The ribosomal silencing factor RsfS, a bacterial protein, presented a chemically mixed site, with nonpolar and aromatic side chains spread across helices, strands and loops among carboxylates and polar backbone groups. A binder had to cover the former without burying the latter unpaired. This problem was examined through a ranked series of nanobody mutants, each compared with the parent sequence, meaning the best design at that stage. All structures were predicted, and effects on binding were computed from their interfaces rather than measured.

The target sequence was: MEERELLRKIIGLLDDKKGEDIVAFKINEVSSLADYILICTANSEVHARALAETLIEEMKKKGVSYIAVEGKENSQWICVDYGEIIVHIMTAASREFYHLESIWGACEKITSESIDVGK

The starting nanobody was: EVQLVESGGGVVQPGGSLRLSCAASGFTISNYVLYWYRQAAGIERELIAAITQKGNAYYVDSVKGRFTISRDNSENTMYLQMNSLRAEDTGLYYCARIDLGGKGAYYFGGLASWGQGTLVTVSS

Modelled complex:
């Protein structure tokens, strides 16, 4: 599956399951971690866990397996690593505290609106 | 064992300078985005600066132009050069490794690893 198509599917799934403030950054020019980091807000720890579990299950049905999952025990911040795309599902409080996205301000930003228009 | 040890804090007059160090052990900093946070009395920790693996730096507006974050991968150490210090810069300064996942990263020590902090006091 093409990397951009995979990103679109992940964004769409999280949006369909009421993930909020979904944003991805294309970070490959400033970091070797991945091509994209995606950040999504969950409204509670229960919601964060449900988003992560649904994401993993639906991606598995499409033949896409994660490399690693972290933070399930403390559902305020869950990381699902798909290799070139790393997904962070966070409660609003955790997202505000850690500011994971602040460093990527100069990178290309992709939202559910922009991914659908192709650019 | 993942450890981060801050040093270089102290008491300084307004307008003065300090250089903070964050010595890392148990992991190689070259593979991580590294962060400085500070905590003033009665306030939650706030991000003040970050530096990517490739050396790109981010600063919050309140410190931009006064503070410089840097890394020395050969010494496994991150620095924060603080110039033109103000009373509102008083606080406990933490370095952090925040695990963003990805190639070459390993999930050991949890998603966030913190030092114990170094105290900076700017007093007139």
């Amino acid at each position: 599956m093409e990397e951009r198509e995979l990103l679109r599917k992940i964004i769409g799934l999280l949006d369909d399951k009421k993930g909020e403030d979904i944003v991805a950054f294309k970070i490959n020019e400033v970091s070797s971690l991945a091509d994209y980091i995606l950040i999504c807000t969950a409204n509670s720890e229960v919601h964060a866990r449900a988003l992560a579990e649904t994401l993993i299950e639906e991606m598995k049905k499409k033949g896409v397996s994660y490399i690693a999952v972290e933070g399930k025990e403390n559902s305020q911040w869950i990381c699902v690593d798909y290799g070139e795309i790393i997904v962070h599902i966070m409660t609003a409080a955790s997202r505000e505290f850690y500011h994971l996205e602040s460093i990527w301000g100069a990178c290309e930003k992709i939202t559910s609106e922009s991914i659908d228009v192709g650019k | 064992e993942v450890q981060l040890v801050e040093s270089g804090g102290g008491v300084v007059q307004p307008g003065g300078s300090l250089r903070l160090s964050c010595a890392a052990s148990g992991f190689t900093i070259s593979n991580y985005v590294l962060y400085w946070y500070r905590q003033a009395a009665g306030i939650e920790r706030e991000l003040i600066a970050a530096i990517t693996q490739k050396g790109n730096a981010y600063y919050v507006d309140s410190v931009k132009g006064r503070f410089t974050i840097s890394r020395d991968n050969s010494e496994n150490t991150m620095y924060l050069q603080m110039n033109s210090l103000r009373a509102e810069d008083t606080g406990l300064y933490y370095c952090a490794r925040i695990d963003l996942g990805g190639k070459g990263a390993y999930y050991f020590g949890g998603l966030a690893s913190w030092g114990q902090g170094t105290l900076v006091t700017v007093s007139s």

Both chains were numbered sequentially, without an antibody numbering scheme.

Lys103→Leu, in the binder's CDR3, left predicted affinity essentially unaltered. Lysine had formed a salt bridge with target Glu84, whereas leucine only grazed target Leu33 and Asp81. The ion pair therefore appeared to contribute little, as is common where water competes for the charges.

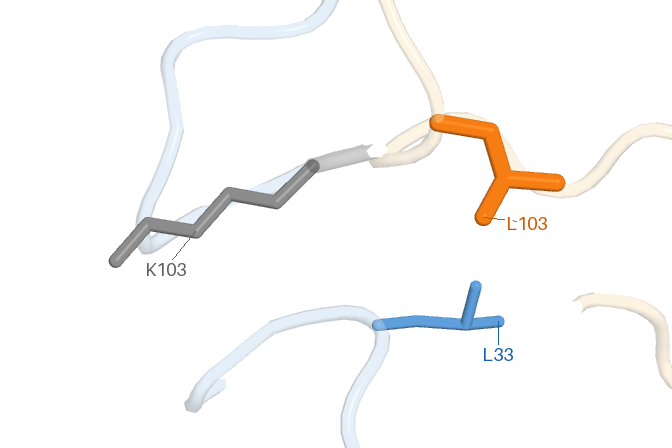
Lys103→Leu beside target Leu33, with the old binder laid onto the new pose, the old side chain gray, the new one orange and the target blue. Only one of the repeated predictions is pictured each time, with dashes for its possible hydrogen bonds; only those that persist from model to model count as bonds in the text.

Grafting Lys54→Met onto CDR2 of the parent sequence made little difference to its modelled grip. Methionine preserved the packing against target Val30 and Ser31 but gave up the hydrogen bond to the backbone of target Asn28. Elsewhere, binder Leu100 lost contact with target Ile37.

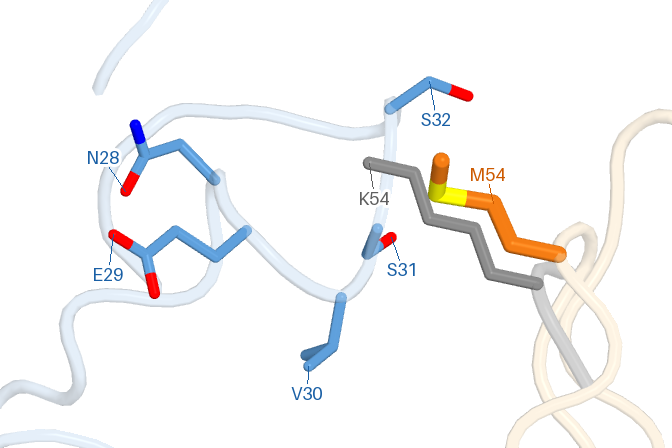
Lys54→Met beside the target loop from Asn28 to Ser32.

Carrying Lys54→Leu, the binder was predicted to bind about as strongly as the parent sequence. Leucine likewise rested against target Val30 and Ser31 without bonding to Asn28. Together, the two mutants suggested that an aliphatic chain sufficed here, with or without a terminal amine.

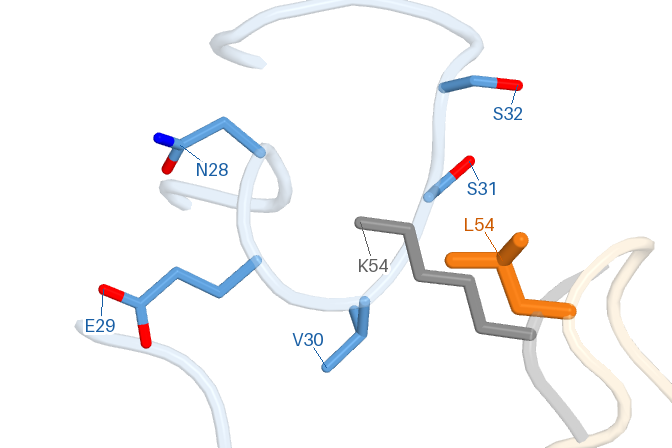
Lys54→Leu with target Asn28, Glu29, Val30, Ser31 and Ser32.

Predicted affinity was compromised by Gly101→Trp in CDR3. Glycine had made only marginal contact with target Leu33, Asp81 and Ile86, and the mutant could not be placed reliably. The indole may have lacked room, or the loop may have needed glycine's flexibility, but no dependable contacts were available to decide.

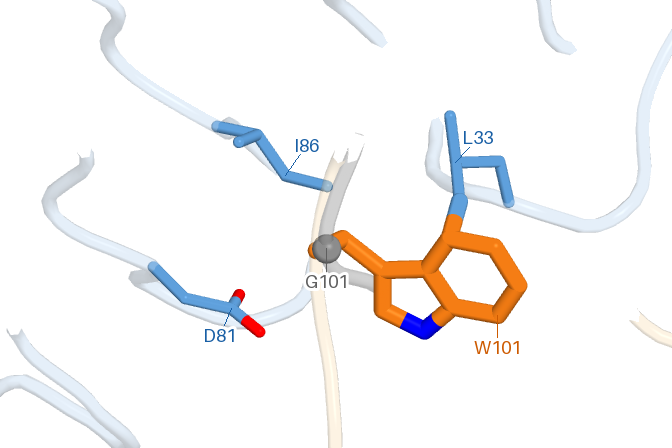
Gly101→Trp with target Leu33, Asp81 and Ile86.

Introducing Leu100→Phe into CDR3 left the computed hold on RsfS about the same. The binder's leucine had packed against target Leu33, Ile37, Leu100 and Trp104, with a backbone hydrogen bond to His88. Phenylalanine retained target Leu33 and Leu100, lost the other contacts and instead packed against His88, an exchange that seemed roughly even. The starting nanobody remained the parent sequence.

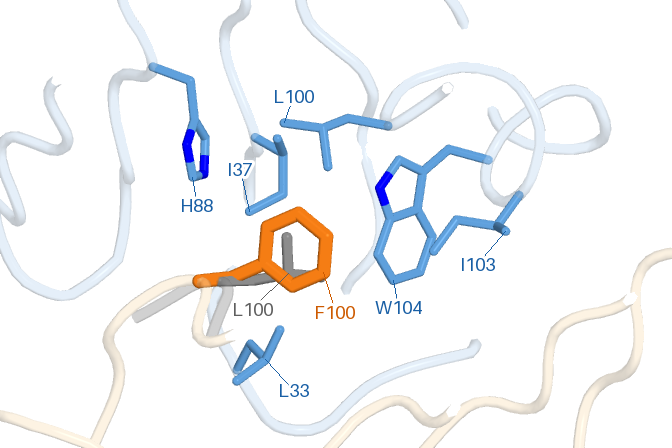
Binder Leu100→Phe among target Leu33, Ile37, His88, Leu100, Ile103 and Trp104.

With Asp99→Tyr in CDR3, the predicted interaction was far stronger than that of the parent sequence. Aspartate had scarcely reached target Trp77 and His88, whereas tyrosine lay against Glu70 and Cys79 on the target's strands. Binder Tyr107 also gained a hydrogen bond to target Glu73, while binder Leu100 lost target Ile37. The ring probably filled underused space while removing a negative charge from an acidic neighborhood. This mutant became the parent sequence.

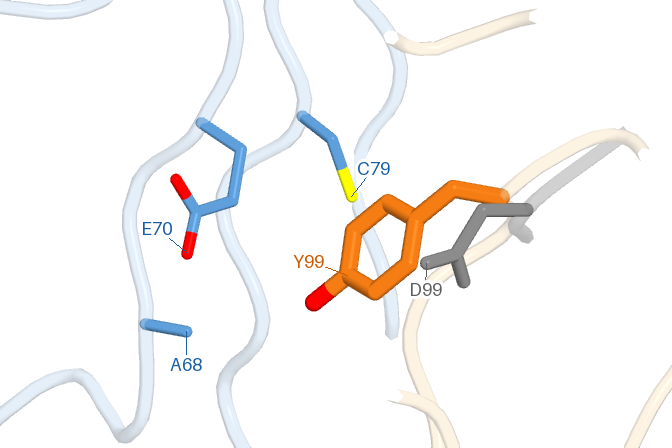
Asp99→Tyr with target Ala68, Glu70 and Cys79.

Expected affinity fell with Gln53→Tyr in CDR2. Tyrosine kept glutamine's hydrogen bond to target Ser31 and its contact with Leu33, and added packing against Ser31. However, binder Thr52 lost its bond to the target Val30 backbone and its contact with Trp104, and binder Ala50 parted from target Ile103. The larger residue seemingly disturbed its neighbors, at a cost that new contacts from binder Val33 and Tyr37 did not repay.

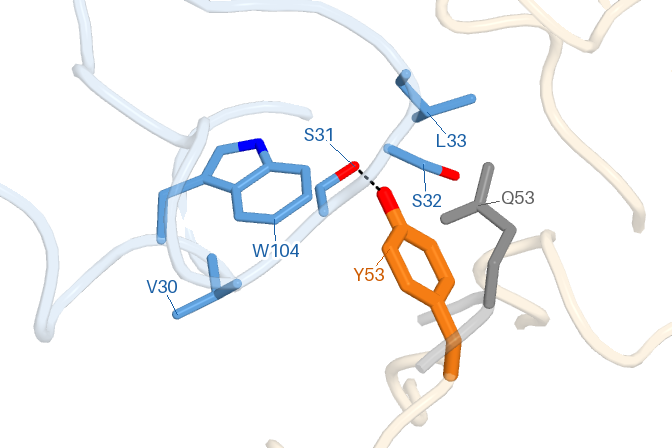
Gln53→Tyr with target Val30, Ser31, Ser32, Leu33 and Trp104.

Placing Gly109→His in CDR3 did not appreciably change the modelled grip. Glycine had brushed target Glu73, and histidine found no consistent partner. Binder Leu100 regained target Ile37, while the bond from binder Tyr107 to target Glu73 disappeared without evident penalty.

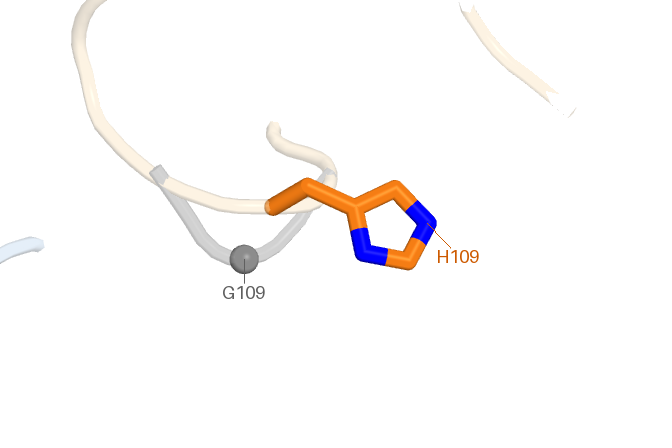
Gly109→His, with no target residue near enough to be drawn.

Bearing Ala112→Tyr in CDR3, the binder formed a weaker predicted interaction than the parent sequence. Alanine had contacted target Tyr98, and tyrosine reached both Tyr98 and Trp77. Binder Leu100, Lys103 and Leu111 also gained contacts, although binder Tyr107 again lost its bond to target Glu73. These changes did not readily explain the decline.

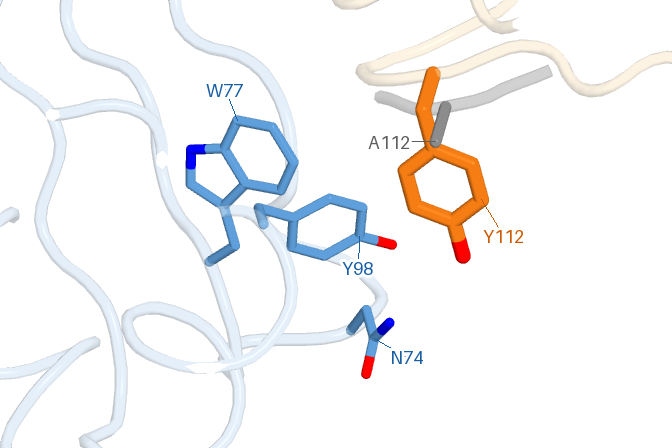
Ala112→Tyr with target Asn74, Trp77 and Tyr98.

Computed affinity dropped sharply with Leu111→Val in CDR3. Both side chains packed against target Trp77, but in the mutant binder Tyr107 lost its contacts with target Glu70 and Glu73, while binder Trp114 gained target Tyr98. Being shorter and branched at the β-carbon, valine may have covered the target indole less well or altered the seating of the loop.

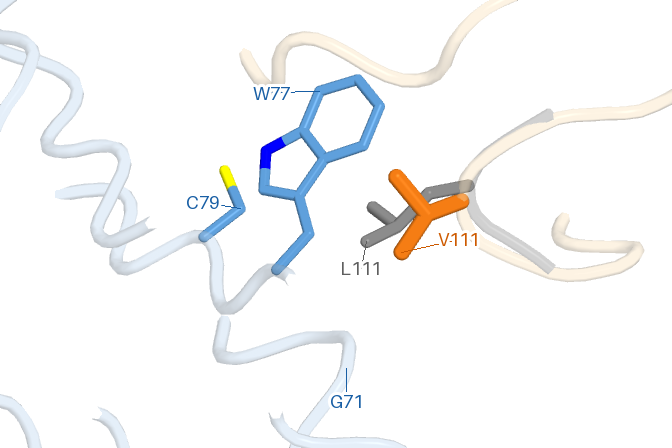
Leu111→Val with target Gly71, Trp77 and Cys79.

Grafting Gly102→Arg onto CDR3 loosened the predicted grip. The backbone hydrogen bond to target Asp81 survived, but arginine added no salt bridge. Binder Leu111 gained target Glu70, and binder Tyr107 lost its bond to target Glu73. As at the adjacent glycine, the loop apparently accommodated a large side chain poorly.

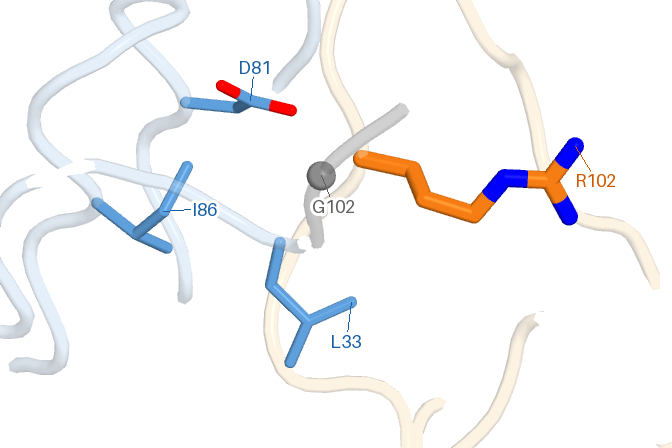
Gly102→Arg with target Leu33, Asp81 and Ile86.

The CDR3 mutant Tyr107→Gly roughly matched the parent sequence in modelled binding strength. Tyrosine's packing against target Glu70 and hydrogen bond to Glu73 gave way to a glancing contact with Glu70. Meanwhile, binder Leu100 and Leu111 picked up target Ile37 and Glu70, respectively. Either the ring had contributed little or these residues compensated, so its lost bond was unlikely to explain the preceding declines alone.

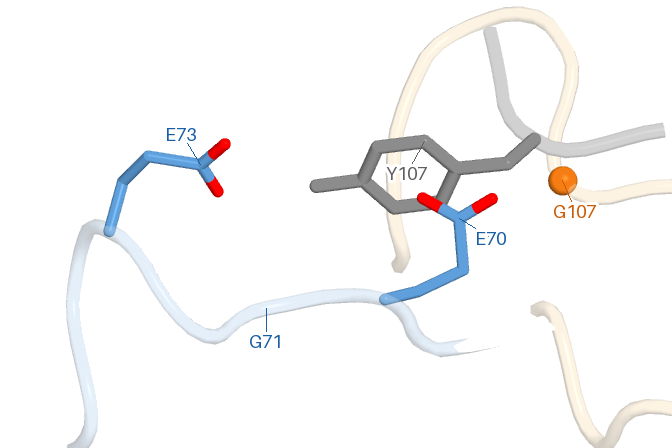
Tyr107→Gly with target Glu70, Gly71 and Glu73.

Ala50→Tyr, in CDR2, reduced predicted affinity. Alanine had rested on target Ile103, whereas tyrosine packed against Ser102 and Ile103 and hydrogen-bonded to their backbones. Despite further gains elsewhere, binder Val33 lost target Trp104, binder Thr52 lost its bond to target Val30, and binder Tyr37 switched its bond from the backbone of target Tyr98 to that of Phe97. The added bulk plausibly shifted the binder against this helical surface.

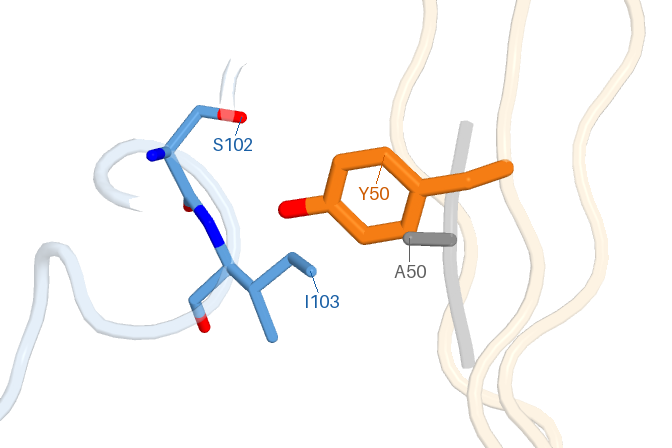
Ala50→Tyr with target Ser102 and Ile103.

Introducing Asn56→Tyr into CDR2 tightened the computed hold on the target. Asparagine had packed only against target Val30, but tyrosine spanned that loop residue and helical Ile103, probably joining two nonpolar patches under one ring. Binder Thr52 and Lys54 gained target Ser31 and Ser32, respectively, and binder Tyr107 bonded to the target Gly71 backbone, while binder Gln53 lost target Leu33. The substitution joined Asp99→Tyr in the parent sequence.

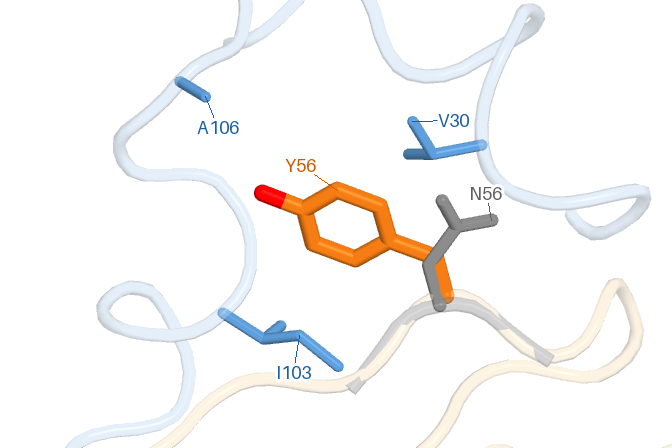
Asn56→Tyr with target Val30, Ile103 and Ala106.

Carrying Tyr35→Leu in CDR1, the binder was predicted to interact far more weakly than the parent sequence. Tyrosine had only skimmed target Leu100 and Ile103, and leucine kept just a faint contact with the latter. Elsewhere, binder Thr52 lost target Ser31 and Ile103, and binder Ile98 lost target Tyr98, although binder Leu100 regained target Ile37. The ring may thus have acted indirectly, supporting both CDR2 and CDR3.

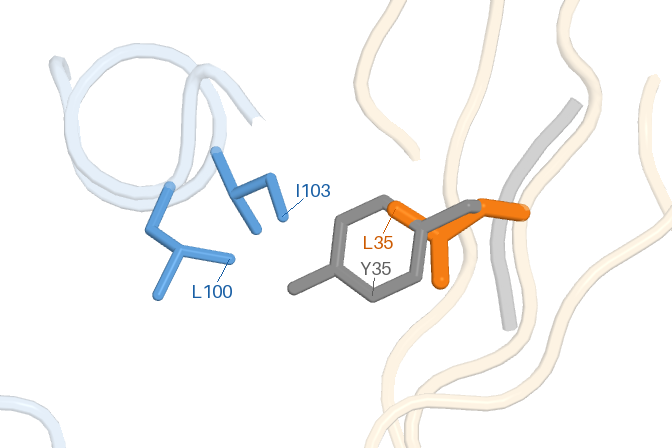
Tyr35→Leu with target Leu100 and Ile103.

The best design overall was Asn56→Tyr + Asp99→Tyr. It ranked far above the starting nanobody in predicted binding, and its interface was modelled with moderate confidence.

Its sequence was: EVQLVESGGGVVQPGGSLRLSCAASGFTISNYVLYWYRQAAGIERELIAAITQKGYAYYVDSVKGRFTISRDNSENTMYLQMNSLRAEDTGLYYCARIYLGGKGAYYFGGLASWGQGTLVTVSS

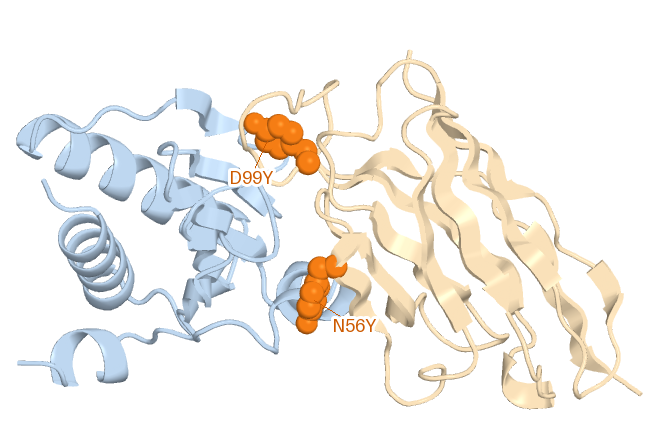
The final complex, with RsfS pale blue, the binder pale orange and the substituted side chains Tyr56 and Tyr99 as orange spheres.

Taken together, the predictions favored tyrosine at binder position 99, against target Glu70 and Cys79, and at position 56, across target Val30 and Ile103. They strongly favored keeping binder Leu111 on target Trp77 and retaining binder Tyr35 despite its sparse contacts. The binder's framework residues Tyr37, Arg45, Leu47 and Trp114 covered target Phe97 to His99, and binder Thr52, Tyr58 and Ile98 extended the interface, although none of these was varied. Binder position 100 accepted leucine or phenylalanine, position 54 accepted lysine, methionine or leucine, and positions 103, 107 and 109 tolerated the one substitution tried at each. The changes to avoid in the binder were shortening Leu111 to valine, replacing Tyr35 with leucine, and placing bulky side chains at Ala50, Gln53, Gly101, Gly102 or Ala112, where predicted binding weakened even when new contacts formed.